The starting design was a 120-residue nanobody (VHH) against a heavy-metal-associated domain-containing protein from Bacteroidota.

Target sequence: MKKLLILLLIGLGSMTTNAQTDKSPLEGKITIEVDGLACPYCAYGLEKNLKEIDGVEGIEIVINEGTALLTIAKGKQISENTVREKIKEAGFTPGTIKKESDE

Starting design: EVQLVESGGGLVQPGGSLRLSCTTSTSDIPFDDMGWYRQAPGKQRELVASITIGGRTKYADSMKGRFTISRDNARNTVFLEMNNLTTEDTAVYYCNAILRLSSITELSYWGQGTQVTVSS

Predicted complex (target, then binder):
């Protein structure tokens, strides 16, 4: 008689997937490419979302270059994922982030 | 779409004068600041002059007395009068316009640049 295999799949042991870690926290002045920045009215939504990030004290949106320059307060750090999420929530596609030290 | 278009650049002899103009594609945006920057080969872009919507001006120290910035708010146009030009003034000159959204946020617009060449 064939045994019915009782495979109790012991509940999914935590596969510790190494989530893609964020790069080093952002500090100082950073430049972010922002795709889809073709409409002045759209810049208000981007500005609103970027202002919500704790530590951002200055924002320059360069419309005809499609970039955003963030000035991060001294002693503050922010994550790349936070910046990328805020840009996506405003309806744009975030591109390359350049740190001042990467010049 | 807002566009800034520079004009008035060209080749001039040392001691000569040029007048740069920058027109915007719209009169509906009351830009807070308008100005001129320049970039010489191998150098970083630097401020030449800026002017607020109220007419307050700022000049880089090396340009004082030789350059005059002005604006026509009705036409959203900014001008740069450049006098006593030297070869050190050779650069691409960029128009800039700024709209302040809040105390920490600016929208910035740049022209494509106009070449100024001072050569004998």
């Amino acid at each position: 008689m064939k045994k019915l295999l009782i495979l109790l799949l012991i509940g999914l042991g935590s596969m510790t997937t190494n989530a893609q870690t964020d790069k080093s926290p952002l500090e100082g002045k950073i430049t972010i490419e922002v795709d889809g920045l073709a409409c002045p009215y759209c810049a208000y939504g981007l500005e609103k979302n970027l202002k919500e990030i704790d530590g951002v004290e200055g924002i320059e949106i360069v419309i005809n270059e499609g970039t955003a320059l963030l000035t991060i307060a001294k002693g503050k750090q922010i994550s790349e994922n936070t910046v990328r999420e805020k840009i996506k929530e405003a309806g744009f596609t975030p591109g390359t982030i350049k740190k001042e030290s990467d010049e | 779409e807002v566009q800034l278009v520079e004009s008035g650049g060209g080749l001039v002899q040392p001691g000569g004068s040029l007048r740069l103009s920058c027109t915007t594609s719209t009169s509906d945006i009351p830009f807070d600041d308008m100005g001129w920057y320049r970039q010489a080969p191998g150098k970083q872009r630097e401020l030449v002059a800026s002017i607020t919507i109220g007419g307050r001006t700022k000049y880089a120290d090396s340009m004082k007395g030789r350059f005059t910035i002005s604006r026509d708010n009705a036409r959203n146009t900014v001008f740069l009068e450049m006098n006593n030009l030297t070869t050190e003034d050779t650069a691409v000159y960029y128009c800039n316009a700024i709209l302040r959204l809040s105390s920490i946020t600016e929208l910035s617009y740049w022209g494509q640049g106009t070449q100024v060449t001072v050569s004998s």

Residues are numbered sequentially along each chain, not by an antibody scheme. All structures and outcomes here were computed, and remain predictions untested by measurement.

The binder's CDR3 loop lay along a target strand as if extending the sheet, with I104, E106 and S108 making backbone hydrogen bonds to target I59, I61 and I63. Binder L101, S102, T105 and L107 met the neighbouring target helix around A43, Y44 and E47. Further along, binder Y109 rested on target I63, and framework W110 made a backbone hydrogen bond to target N64. Each mutation was made on the best design so far, called the baseline.

## Design 1: S102Y

Binder S102, which hydrogen-bonded to target E47, became tyrosine. In short, S102Y was predicted to weaken binding. The variant had no reliable pose, so its contacts could not be read. A bulky ring may have been unable to place its hydroxyl where serine's had been. The baseline stayed.

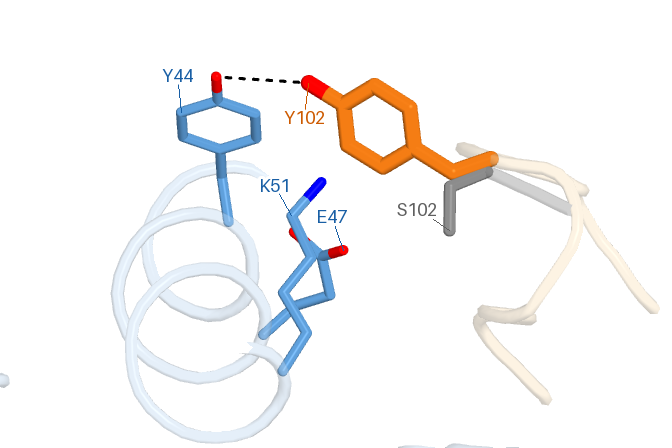
S102Y near target Y44, E47 and K51, with the old side chain gray, the new one orange and target residues blue. The close-ups each come from a single predicted structure, whose polar contacts are dashed; the discussion ignores those that don't recur across predictions.

## Design 2: T105W

Binder T105 hydrogen-bonded to target E47 and sat against both E47 and I59. With T105W, predicted affinity fell, and the mutation was dropped. No dependable binding mode emerged. Threonine lay between the target's helix and strand, where an indole was plausibly too large.

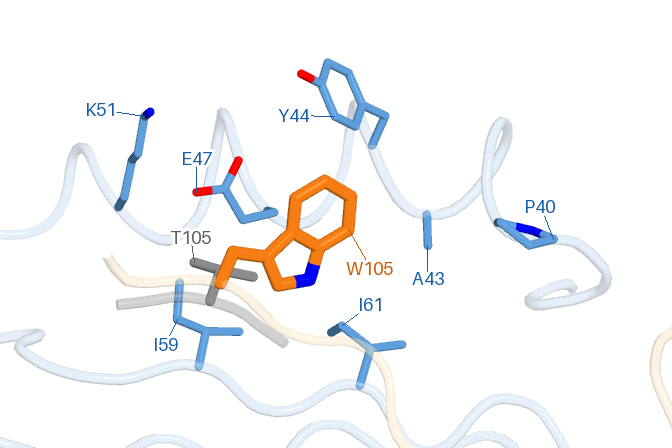
T105W among target A43, E47, K51, I59 and I61.

## Design 3: T105F

T105F put a phenyl ring in place of the same threonine, beside target E47 and I59. It was expected to impair binding relative to the baseline and was not kept. The binder's placement was again uncertain. Phenylalanine may still have been too bulky, and it had no hydroxyl to offer E47.

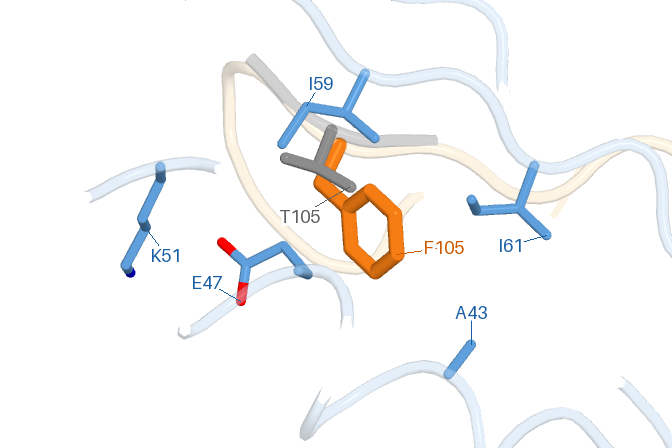
T105F with target A43, E47, K51, I59 and I61.

## Design 4: T105I

T105I retained threonine's branched shape but removed the hydroxyl that bonded to target E47. This design was predicted to rank below the baseline as a binder, and threonine stayed. There was no trustworthy pose to inspect. A loss with so modest a change in size suggested that the hydrogen bond mattered too.

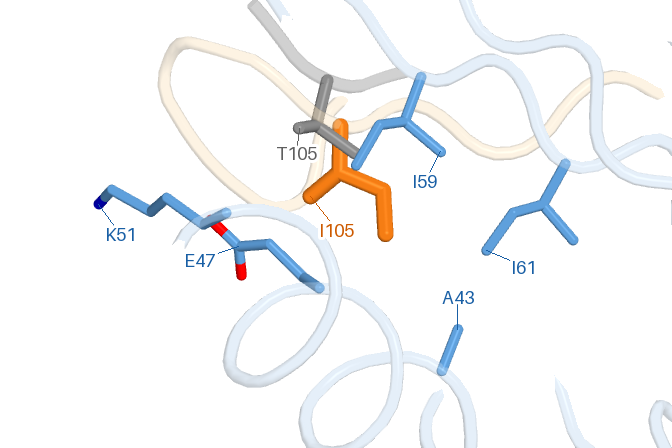
T105I beside target E47, I59 and I61.

## Design 5: L99F

Binder L99, in CDR3, had no consistent contact with the target and was changed to phenylalanine. The short version for L99F: little or no change in predicted binding. F99 only grazed target Y44, while binder L101 picked up target A43 and binder L107 reached target I63. These additions apparently counted for little, and leucine was retained.

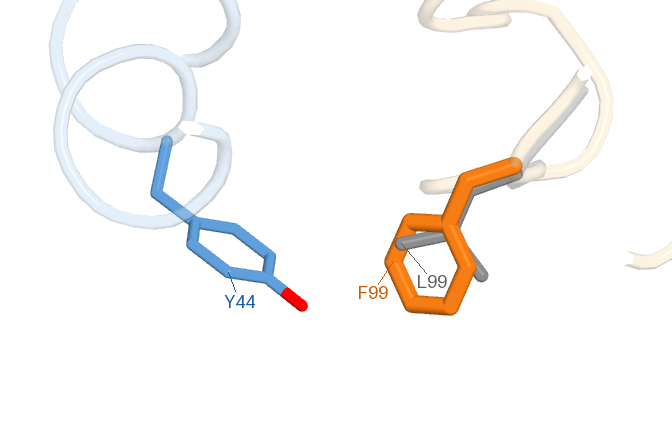
L99F and target Y44.

## Design 6: L107F

Binder L107 lay against target A43 and I61. With L107F, computed affinity rose. F107 kept both contacts and added target P40, Y44 and I63, so the broader ring probably filled the hydrophobic surface between helix and strand more completely.

Elsewhere, binder Y109 gained contact with target N64. Binder S102 lost its hydrogen bond to E47, and binder I104 and S108 lost touch with target K51 and V62, respectively. The L107F design became the baseline.

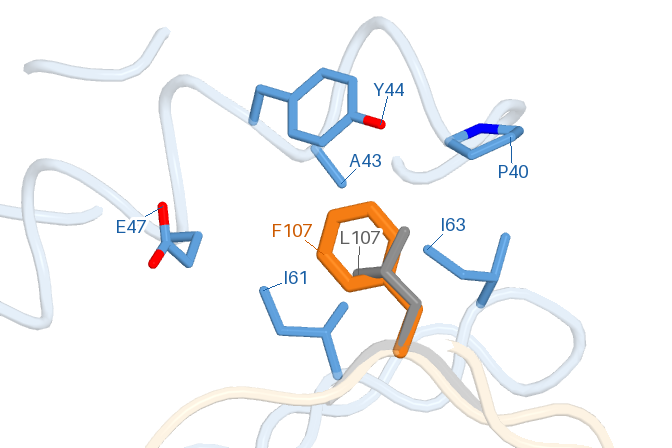
L107F among target P40, A43, Y44, I61 and I63.

## Design 7: I104L

Binder I104, which touched target E57 and paired with the backbone of I59, became leucine. I104L was predicted to impair binding and was set aside. L104 made the same contacts as isoleucine, leaving the loss unexplained.

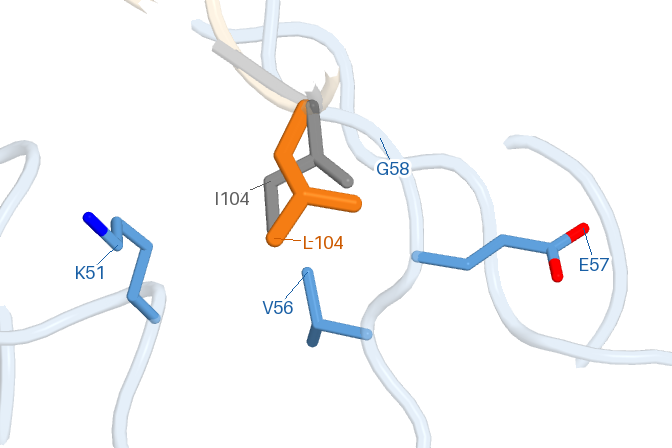
I104L near target K51, V56, E57 and G58.

## Design 8: T105I with F107 present

T105I was repeated on the new baseline, where threonine still bonded to target E47 and touched I59. The variant was predicted to rank far below the baseline as a binder and was discarded. It could not be placed reliably on the target. The added packing from F107 apparently did not make threonine dispensable.

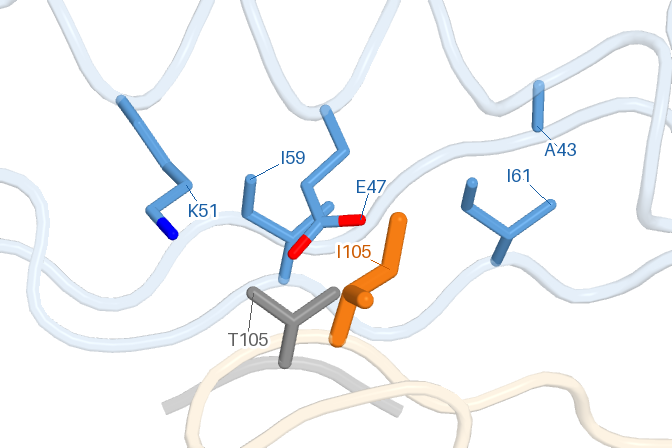
T105I with target A43, E47, K51, I59 and I61.

## Design 9: Y109N

Binder Y109, resting on target I63 and N64, was replaced by asparagine. In brief, Y109N made predicted binding much worse, so tyrosine stayed. The model gave no convincing pose. A short, polar amide was probably a poor substitute for a ring covering the hydrophobic side chain of I63.

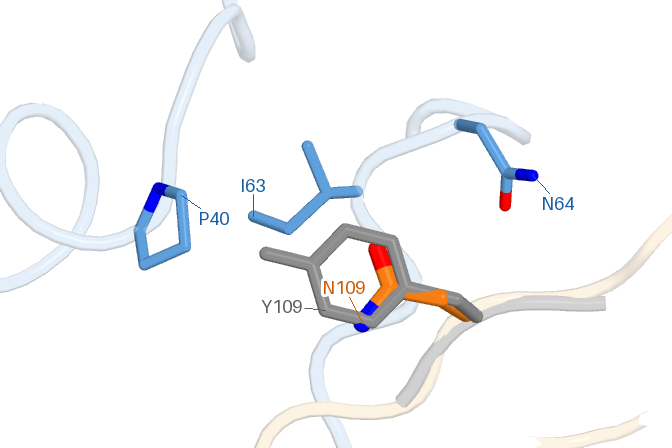
Y109N beside target P40, I63 and N64.

## Design 10: T105R

T105R exchanged the threonine against target E47 and I59 for a long, positively charged arginine. Predicted affinity fell steeply, and the baseline stood. With the pose unresolved, there was no evidence of a salt bridge to E47. Opposite charge apparently could not compensate for a poor fit in a confined spot.

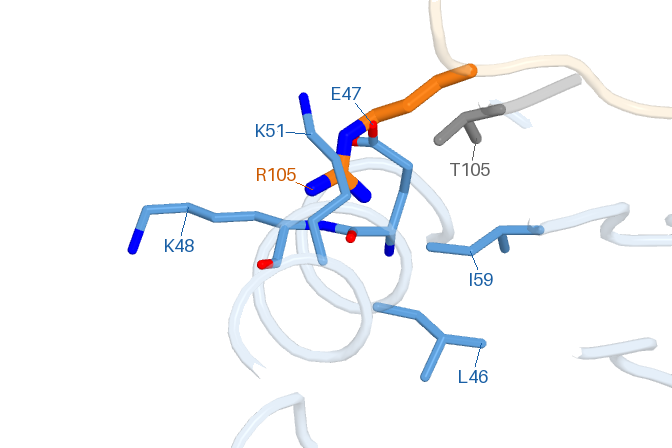
T105R laid onto the earlier design's pose, with target L46, E47, K48, K51 and I59.

## Design 11: E106K

Binder E106 made backbone hydrogen bonds to target I59 and I61, and its side chain lay against the similarly charged E60. E106K was predicted to improve binding. K106 preserved the backbone pairing and formed a salt bridge with target E60. Turning repulsion into attraction between adjacent strands was the likely cause. The baseline now carried E106K/L107F.

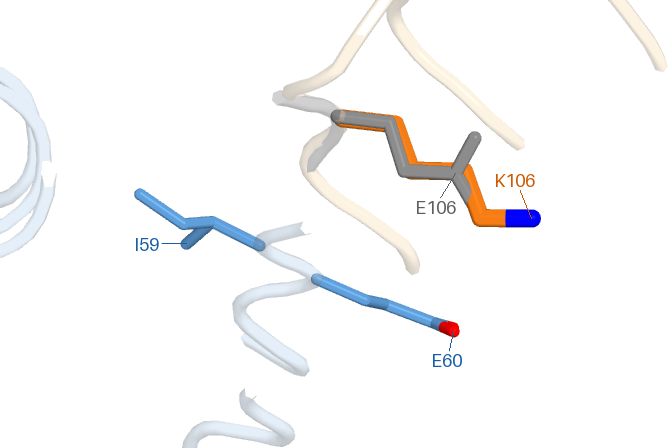
E106K with target I59 and E60.

## Design 12: S108W

Binder S108 touched and hydrogen-bonded to target E60, while its backbone paired with I61 and I63. With S108W, the binder ranked below the baseline in predicted affinity, and serine was kept.

W108 retained the backbone pairing and a hydrogen bond to E60, but its packing shifted to target V62. Binder F107 gained target E47, binder Y109 traded target N64 for P40, and binder W110 lost a contact with target E65. The salt bridge from binder K106 also disappeared, suggesting that the indole disturbed the arrangement around E60.

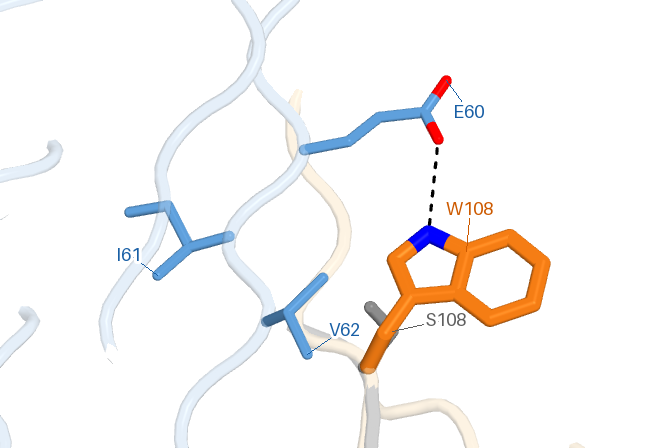
S108W alongside target E60, I61 and V62.

## Design 13: Y109W

Binder Y109, on target I63 and N64, was this time enlarged to tryptophan. The short version for Y109W: better predicted binding. W109 held both contacts and extended to target P40. Proline rings pack well against aromatic faces, and the wider indole probably covered more of this patch. The mutation joined E106K/L107F in the baseline.

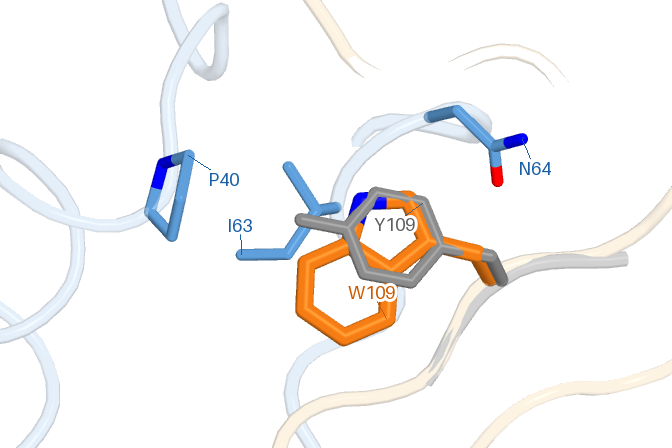
Y109W beside target P40, I63 and N64.

## Design 14: I104M

I104M placed a flexible methionine at the binder position that touched target E57 and paired with I59. Modelled affinity held about steady, and isoleucine remained. M104 kept those interactions and added packing against target K51, V56 and I59. The extra contacts brought no evident benefit, perhaps because ordering a flexible side chain offset them.

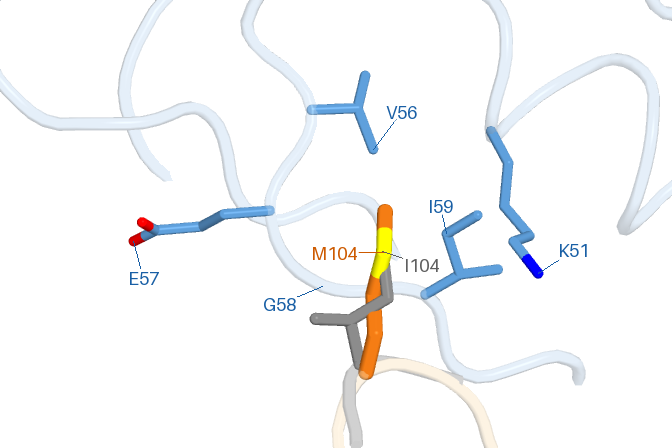
I104M among target K51, V56, E57, G58 and I59.

## Design 15: S108F

Binder S108, still hydrogen-bonded to target E60, became phenylalanine. S108F was expected to weaken binding and was not carried forward. F108 kept the backbone pairing and lay on target E60 and V62, but the hydrogen bond to E60 was gone. Binder K106 also lost its packing and salt bridge with E60. As with tryptophan, a large ring seemed to disrupt the neighbouring charge pair.

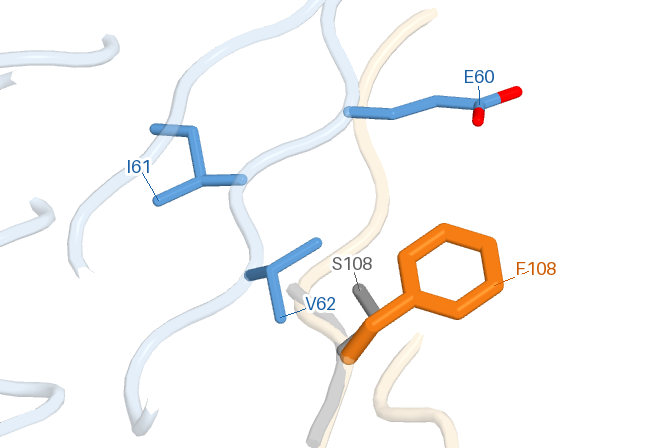
S108F alongside target E60, I61 and V62.

## Design 16: T105L

T105L substituted leucine for the threonine that bonded to target E47 and sat against I59. The design was predicted to rank far below the baseline as a binder and was dropped.

L105 still touched both residues but made no hydrogen bond. Binder I104 gained target K51, whereas binder F107, W109 and W110 lost target Y44, N64 and E65, respectively. This suggested that the small, hydrogen-bonding threonine helped seat the whole loop.

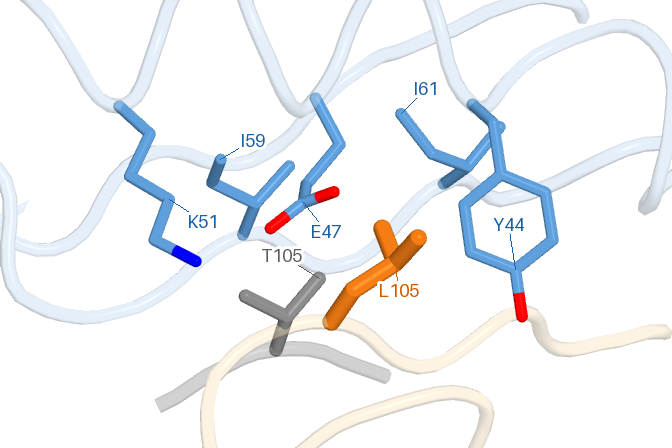
T105L with target Y44, E47, K51, I59 and I61.

## Design 17: L101M

Binder L101, which leaned on target Y44, became methionine. In short, L101M left predicted binding about the same. M101 also lay on Y44, and binder F107 gained contact with target E47. Either hydrophobic side chain seemed adequate against the tyrosine ring, and the baseline was unchanged.

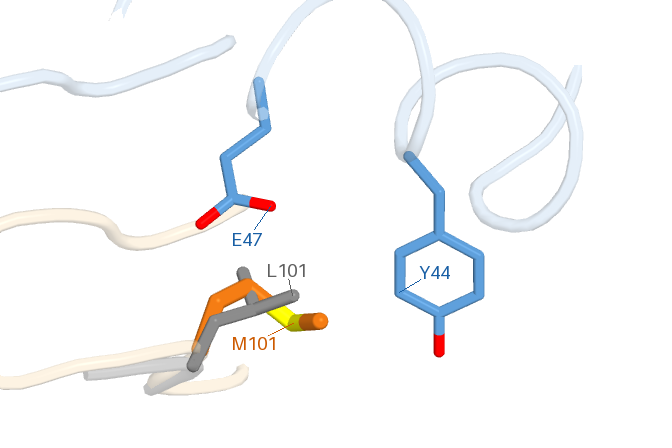
L101M near target Y44 and E47.

## The final design

The best design carried E106K/L107F/Y109W. It was predicted to bind far better than the starting design, with a confidently modelled interface.

Final sequence: EVQLVESGGGLVQPGGSLRLSCTTSTSDIPFDDMGWYRQAPGKQRELVASITIGGRTKYADSMKGRFTISRDNARNTVFLEMNNLTTEDTAVYYCNAILRLSSITKFSWWGQGTQVTVSS

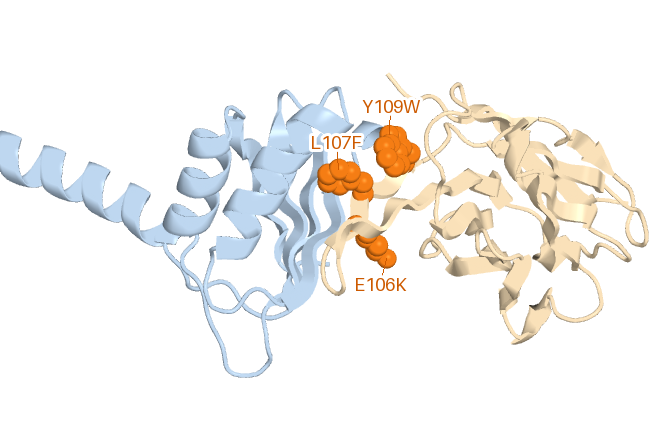
The final complex, with the target pale blue, the binder pale orange and the E106K/L107F/Y109W side chains as orange spheres.

## What this target wants from a binder

The predictions favored a CDR3 that paired its backbone with target I59, I61 and I63 through binder positions 104, 106 and 108, with framework W110 against target N64 and E65. On that footing, they favored phenylalanine at binder 107, spanning the hydrophobic surface between helix and strand, and tryptophan at 109, covering target P40, I63 and N64. The target's glutamates were best matched by polar partners: threonine at binder 105 for E47, and a positive lysine at 106 with a small serine at 108 for E60.

The predictions disfavored every replacement tried for binder T105, whether aromatic, aliphatic or charged. They also argued against large rings at 108, tyrosine at 102, leucine at 104 and the small, polar asparagine at 109. Phenylalanine at 99 and methionine at 101 or 104 made little difference, so added contact alone was not enough. Extra bulk helped predicted binding only at 107 and 109, where it reached the hydrophobic patch around target P40 and I63.